# Mutating a minibinder against glutathione peroxidase

The target is glutathione peroxidase from Digenea.

Target sequence: MKHGSELLLTLALCLTPAMILSCTHTASKQRTIYDFVANDIDGNPVNLSRYQGKVCIIVNQLFNQHVADGFCVLAFPSNQFFNQEPGTNKQIKQHVTSMYNVTFDLFEKIDVNGRNAHPLYEFLKSEKYGFFLTSRIETNFVKFLIDRSGKPYGRYSILTSPMMMLNDIQYLLNQ

Starting binder: MTINDFSDEQFELKFDDFYVYLSDVIRDGELSREEVLAQLRALVRKNPDNPRMQDFLQRLVKKFSQ

Here is the predicted structure of the unmutated complex.
Amino acid sequence: MKHGSELLLTLALCLTPAMILSCTHTASKQRTIYDFVANDIDGNPVNLSRYQGKVCIIVNQLFNQHVADGFCVLAFPSNQFFNQEPGTNKQIKQHVTSMYNVTFDLFEKIDVNGRNAHPLYEFLKSEKYGFFLTSRIETNFVKFLIDRSGKPYGRYSILTSPMMMLNDIQYLLNQ
Amino acid sequence: MTINDFSDEQFELKFDDFYVYLSDVIRDGELSREEVLAQLRALVRKNPDNPRMQDFLQRLVKKFSQ
């Protein structure tokens, strides 16, 4: 293409059916957490698009973190780490109801690794590698930081400096 | 929660979780034992002022060096 205006027009109007289809498919396949549904602790489906505009932590354990308005924690209990969450969803809810100053939204207990891993976690793992550049979730308390547009921004383990995660949270809240 | 926030009992459970995780990563061919050791040793160097982190990482280095 010798003329930039024709290239610009062609890109805007799509050059060929195959190119249009390829570009459209690529753009339409970019995912955020808002493309997923997860059950809350009562088994009710929650469309995660309700979290649009918020900075979120998604974590595989009960986890209290308070920062500021526009921040939330989505807690997904998992028993895949030495039976550290053995109870039924009803028992987990009962325990959480007895807690003081709960700051997280509580979801259904799920698998995060293996063949039965929840689709949200397959997405998160595919977007952010762990501390050793592997996708597998290494422990409970692995945290995924999600920006205000639903995109995974960071992943933090029990080995990550608390200040690093808090600095990243504050950065995203200021966007 | 980070390793500095756990009770001694919880710290040992997290060590066991991480040991199993790294063992599985090696077994499944995601990383070699040498790659795991290199990353563990890098983390030891990057965290000189954290005694619990040093204990955790150095014990893992020992486990995978043998």

All structures and binding effects here are model predictions, and experiments might show something different.

## Round 1

How would you summarise the effect of T2F+F18R+L43W on binding?

Prediction: Greatly reduced binding, so the starting binder remains the working design. The variant cannot be placed reliably on the target. Binder F18, in helix 1, had rested against target F132, E138, T139, I158 and L159. A charged arginine probably suits this largely nonpolar patch poorly, though the bulkier residues at loop position 2 and helix 2 position 43 may contribute.

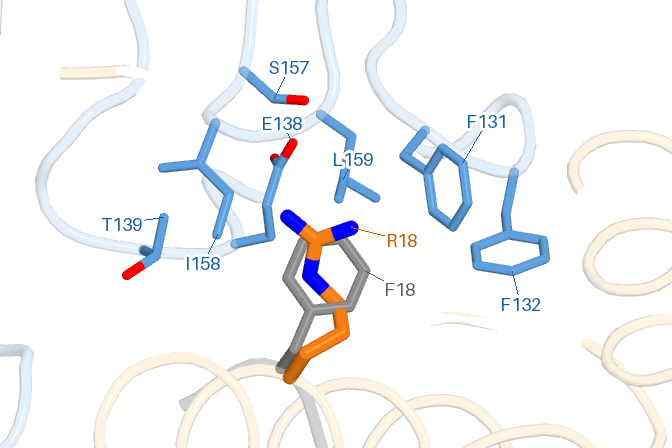
F18R near target F132, E138, T139, I158 and L159, with the old side chain gray, the new one orange and target residues blue. In every panel, a dashed line is a polar contact in that particular model; the text goes by what most predictions agree on, which may be fewer bonds.

## Round 2

What affinity change is expected for L22F+V25L?

Prediction: An increase, and this becomes the working design. Both helix 1 positions keep their partners, 22 touching target F132 and 25 touching target T134. Binder Y21 also reaches target I137, while binder L40 leaves F132. The larger hydrophobic side chains may fill the interface better, but neither is tested alone.

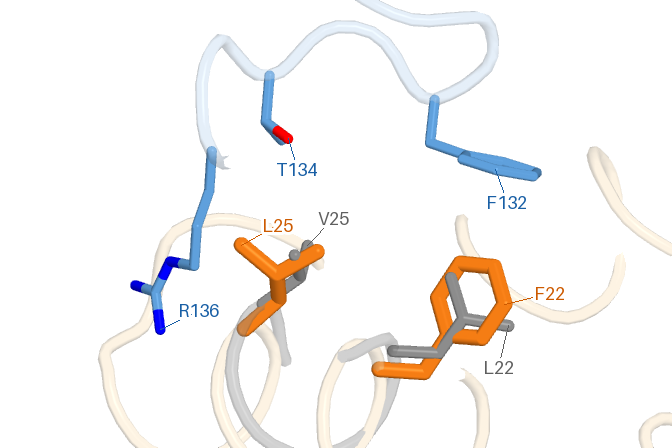
L22F and V25L beside target F132, T134 and R136.

## Round 3

If I3D+F56Y were the only difference from the working design, would binding remain the same?

Prediction: No, it would fall sharply, and the pair is dropped. No dependable complex emerges. Binder I3, in the opening loop, had formed a backbone hydrogen bond with target I158, and F56, in helix 3, had touched target L159. Added polarity near these nonpolar residues is a plausible cause.

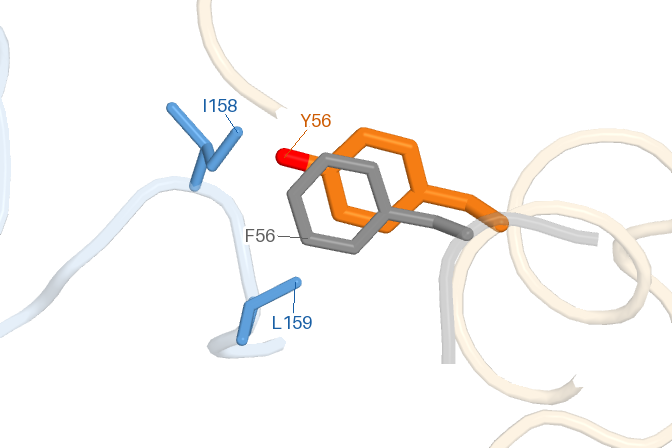
F56Y beside target I158 and L159.

## Round 4

If we swap in Y21S, does the binder hold the target any differently?

Prediction: Yes, it loses much of its hold, so Y21 stays. This helix 1 tyrosine hydrogen-bonds to target T134 and lies against R136, I137 and E138. With serine, the binder's placement becomes uncertain. Serine retains a hydroxyl but is far shorter, suggesting that the ring's reach and surface matter.

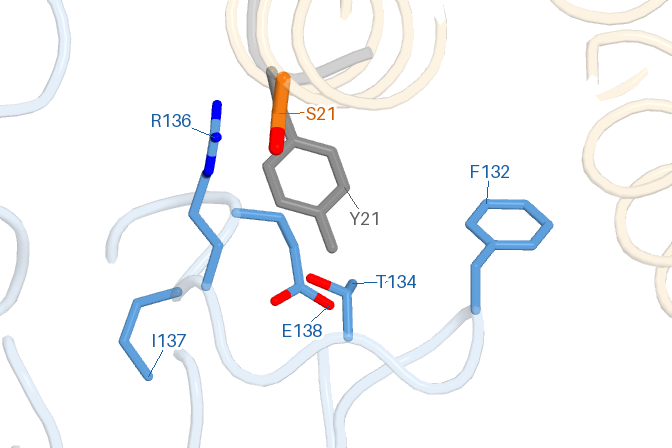
Y21S with target T134, R136, I137 and E138.

## Round 5

Is the M53I variant a better, worse or equivalent binder?

Prediction: About equivalent, and M53 is retained. Methionine and isoleucine both meet target L159 from helix 3, so this spot appears to accept either hydrophobic shape.

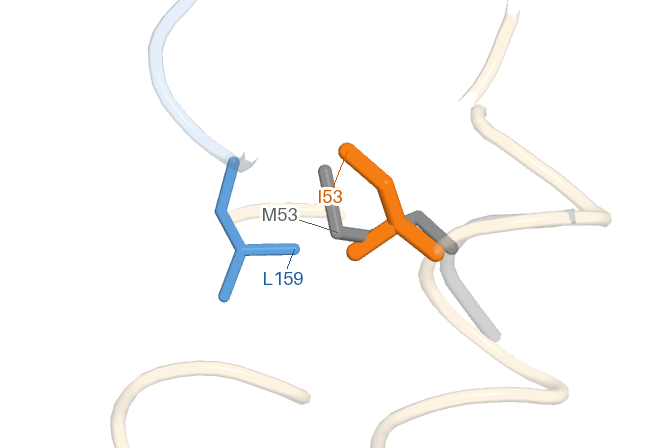
M53I next to target L159.

## Round 6

How would you summarise the effect of K14A+D17N+Y21F on binding?

Prediction: Enhanced binding, and all three helix 1 mutations are carried forward. A14 gives up the lysine's hydrogen bonds to target Q84 and N140 and only grazes the surface. N17 still lies against target F81, F82 and T139 but loses its bonds to Q84 and T139. F21 loses the bond to target T134, stays on R136 and E138, and trades I137 for F131.

Burying polar groups costs them their water, so shedding some might help. The contacts alone do not explain the gain or show which mutation produces it.

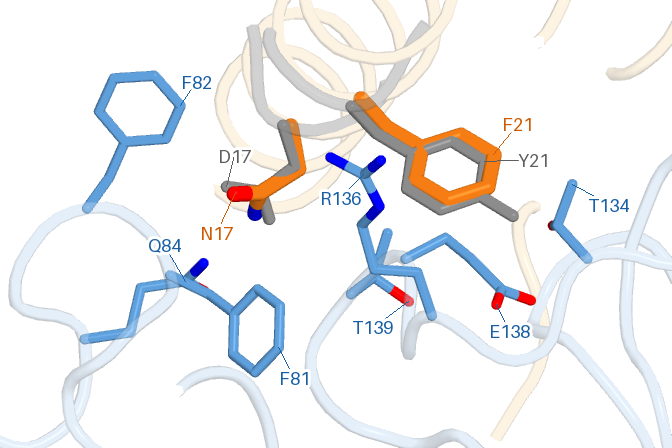
D17N and Y21F among target F81, F82, Q84, T134, R136, E138 and T139.

## Round 7

What affinity change is expected for F22R+Q39S?

Prediction: A large decrease, leaving the working design unchanged. Binder F22 in helix 1 and Q39 in helix 2 both contacted target F132, and the variant has no trustworthy binding position. A charge in place of one partner and a shorter side chain at the other probably leave that ring poorly covered.

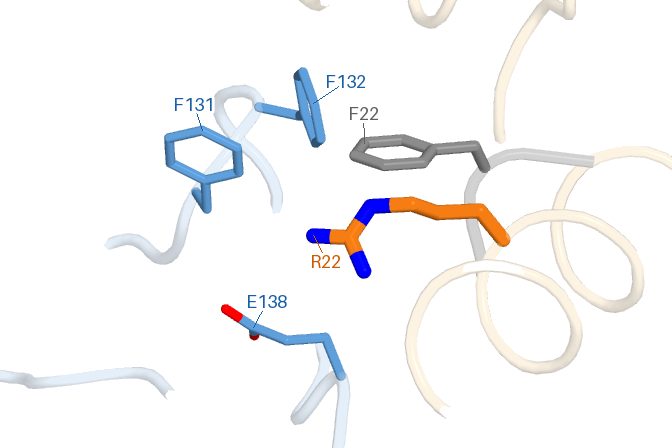
F22R near target F131, F132 and E138.

## Round 8

If L13D+F21R+F56L were the only difference from the working design, would binding remain the same?

Prediction: No, it would drop steeply, and the set is discarded. Binder L13 in helix 1 had touched target Q84, F21 had met target F131, R136 and E138, and F56 had met target L159. How the variant would sit is unresolved. Arginine at 21 removes a ring and puts positive charge near R136, a likely problem that cannot be separated from the other mutations.

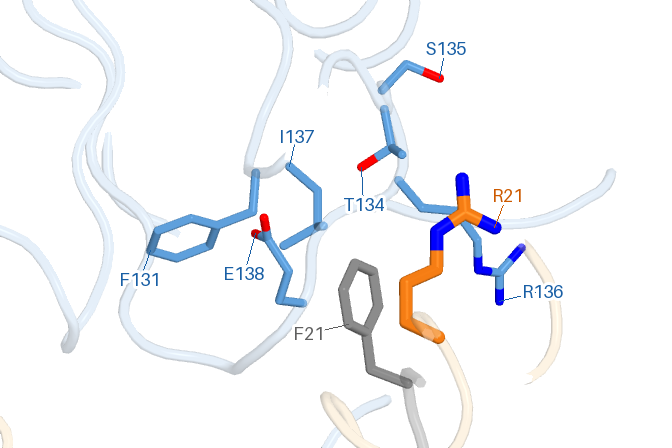
F21R near target F131, R136, I137 and E138.

## Round 9

If we swap in F18I+L25V+L43F, does the binder hold the target any differently?

Prediction: Yes, its hold is much weaker, and none is kept. I18 retains target E138 and T139 but loses F131, I158 and L159, while V25 only brushes target T134 and R136. F43 settles against target F131 and F132, apparently without compensating. Isoleucine may be too short to span the patch that F18 covers.

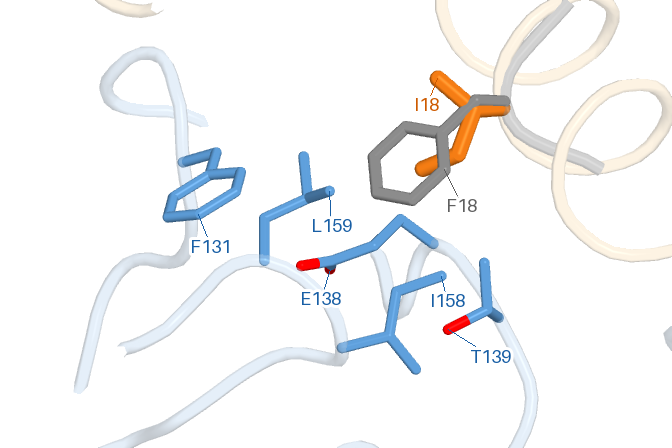
F18I with target F131, E138, T139, I158 and L159.

## Round 10

Is the L31K+Q39D variant a better, worse or equivalent binder?

Prediction: Better, and it becomes the working design. In the loop after helix 1, position 31 exchanges nonpolar contact with target F132 for a hydrogen bond to its backbone. D39 touches F132 as glutamine did. Binder F18 and F21 switch from target F131 to F132, which binder L43 also reaches. The pair may help seat this ring, though their separate effects are unknown.

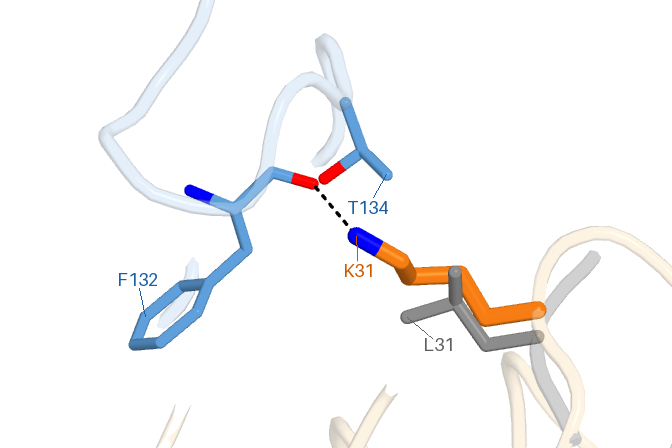
L31K beside target F132 and T134.

## Round 11

How would you summarise the effect of N17D on binding?

Prediction: Enhanced binding, so the restored aspartate is carried forward. It keeps asparagine's contacts with target F81, F82 and T139 and adds hydrogen bonds to the backbone of F82 and N83. Binder Q10 also engages N83, while binder V20 leaves F82. A carboxylate is a good acceptor for backbone NH groups, which may explain the gain. This also hints that round 6 improved despite D17N, although the surrounding design has since changed.

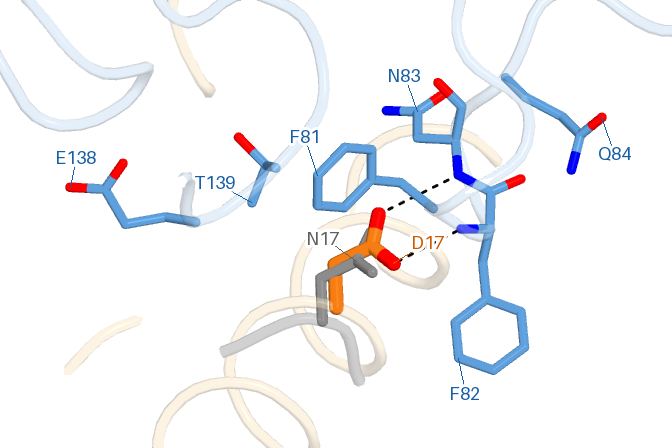
N17D beside target F81, F82, N83 and T139.

## Round 12

What affinity change is expected for M1E+A14W+D17V?

Prediction: A large decrease, and the mutations are dropped. The model finds no convincing arrangement. Binder M1 had lain against target F63 and F141, an unpromising place for a charge. Valine cannot reproduce D17's side-chain hydrogen bonds, and tryptophan at 14 may crowd target N83, T139 and I158. Any of these could contribute.

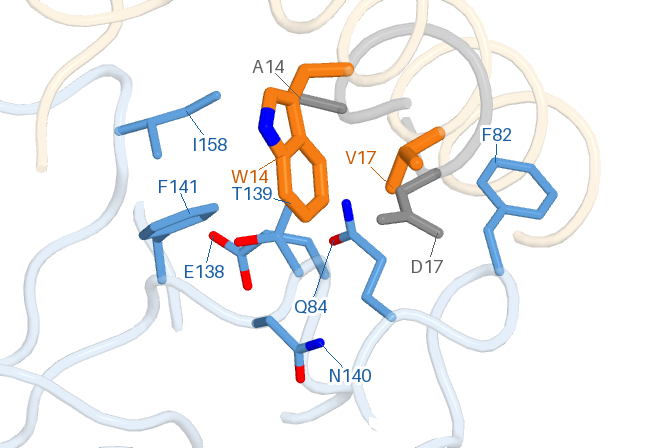
A14W and D17V near target F82, T139, F141 and I158.

## Round 13

If L43A were the only difference from the working design, would binding remain the same?

Prediction: Yes, roughly, and L43 stays. Alanine loses target F131 but still touches F132, which binder L40 now reaches too. Binder D17 and F21 lose some contact at little apparent cost. A large side chain seems unnecessary at this helix 2 position.

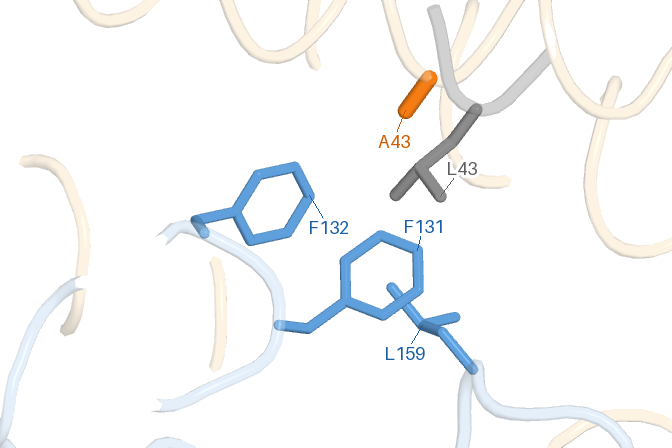
L43A near target F131, F132 and L159.

## Round 14

If we swap in D17E, does the binder hold the target any differently?

Prediction: Yes, its hold weakens, so D17 stays. Glutamate keeps the contacts with target F81, F82 and T139, but hydrogen-bonds to Q84 instead of the F82 and N83 backbone. Binder Q10 and L13 also lose N83. Since the charge is unchanged, the extra carbon probably spoils the geometry.

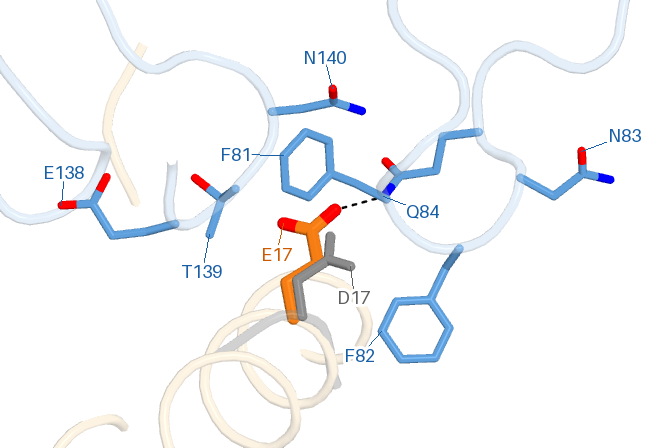
D17E beside target F81, F82, N83, Q84 and T139.

## Round 15

Is the F18N+K46R variant a better, worse or equivalent binder?

Prediction: Much worse, and the pair is discarded. N18 loses target F132 and only skims E138, T139, I158 and L159. In helix 2, R46 makes fuller contact with target F131 than lysine did, but that seems poor compensation for replacing a broad ring with a small amide.

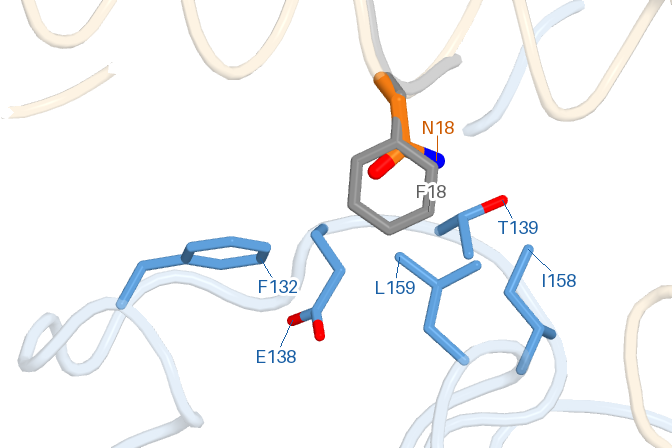
F18N with target F132, E138, T139, I158 and L159.

## Round 16

How would you summarise the effect of F18L+F21L on binding?

Prediction: Greatly reduced binding, so both phenylalanines stay. L18 keeps target E138 and T139 but loses F132, I158 and L159. L21 keeps target R136 and E138 but loses F132 and I137. Leucine is also hydrophobic, so size and aromatic shape appear to matter at one or both positions.

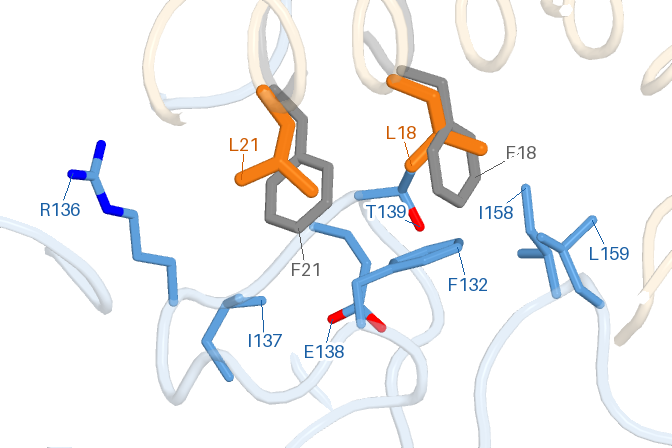
F18L and F21L among target F132, R136, I137, E138, I158 and L159.

## Round 17

What affinity change is expected for F18L+F21G+L43I?

Prediction: A large decrease, and the working design stands. No reliable bound structure results. All three binder positions had touched target F132. Losing both rings is the likeliest cause, and glycine may also destabilise helix 1.

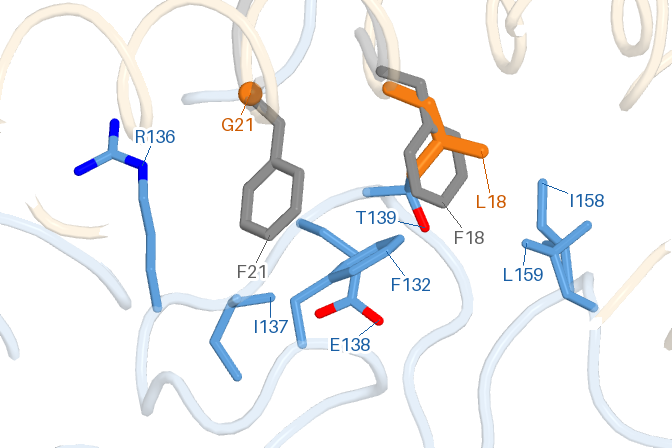
F18L and F21G near target F132, R136, E138, I158 and L159.

## Round 18

If A14M+F18M+M53Q were the only difference from the working design, would binding remain the same?

Prediction: No, it would decrease, and the set is dropped. M14 makes firmer contact with target N83, T139 and I158, and Q53 adds a hydrogen bond to the backbone of target L159. However, M18 loses target F132 and L159, and binder Q10 leaves N83. Flexible methionine may only partly replace the ring, though its effect is not isolated.

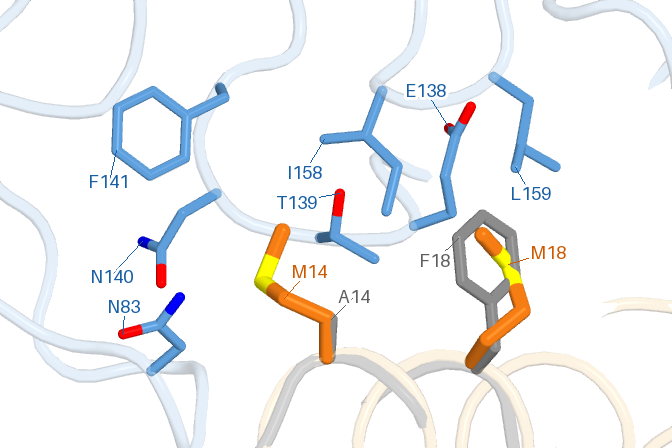
A14M and F18M near target N83, E138, T139, I158 and L159.

## The final design

The best design is the one from round 11, which differs from the start by K14A+Y21F+L22F+V25L+L31K+Q39D. It is predicted to bind far better, with a confidently modelled interface.

Final binder: MTINDFSDEQFELAFDDFYVFFSDLIRDGEKSREEVLADLRALVRKNPDNPRMQDFLQRLVKKFSQ

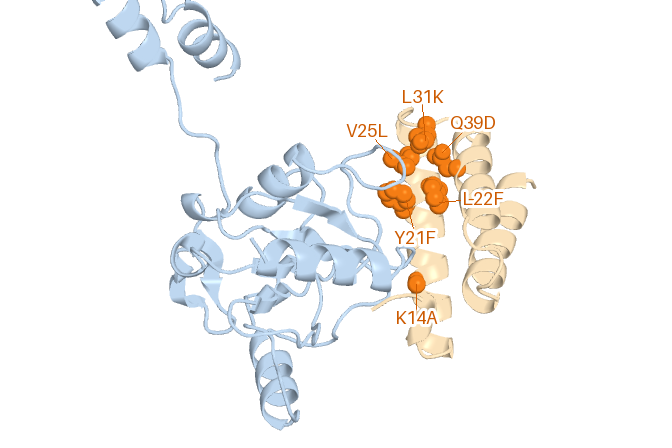
The whole final complex, with the target pale blue, the binder pale orange and side chains that differ from the start as orange spheres.

## What this target wants from a binder

The predictions favor an aromatic face on helix 1, with binder F18, F21 and F22 gathered around target F132. F18 also spans E138, T139, I158 and L159, and every variant replacing it fares worse, though always with other mutations present. Position 21 accepts tyrosine or phenylalanine, suggesting that the ring matters more than the hydroxyl.

At binder position 17, they favor aspartate over asparagine or glutamate, apparently for its fit to the backbone of target F82 and N83. Binder A14, L25, K31 and D39 all arrive in favorable combinations, so their individual worth is uncertain. Alanine at 43 and isoleucine at 53 make little predicted difference.

Binder D28 and E30 form salt bridges with target R136, but are never varied. The opening loop lies along target F141 and I158, and binder F56 meets L159, but these parts change only within unfavorable combinations.

Above all, the predictions argue against small, aliphatic or charged replacements for the helix 1 rings, and against lengthening the aspartate at 17.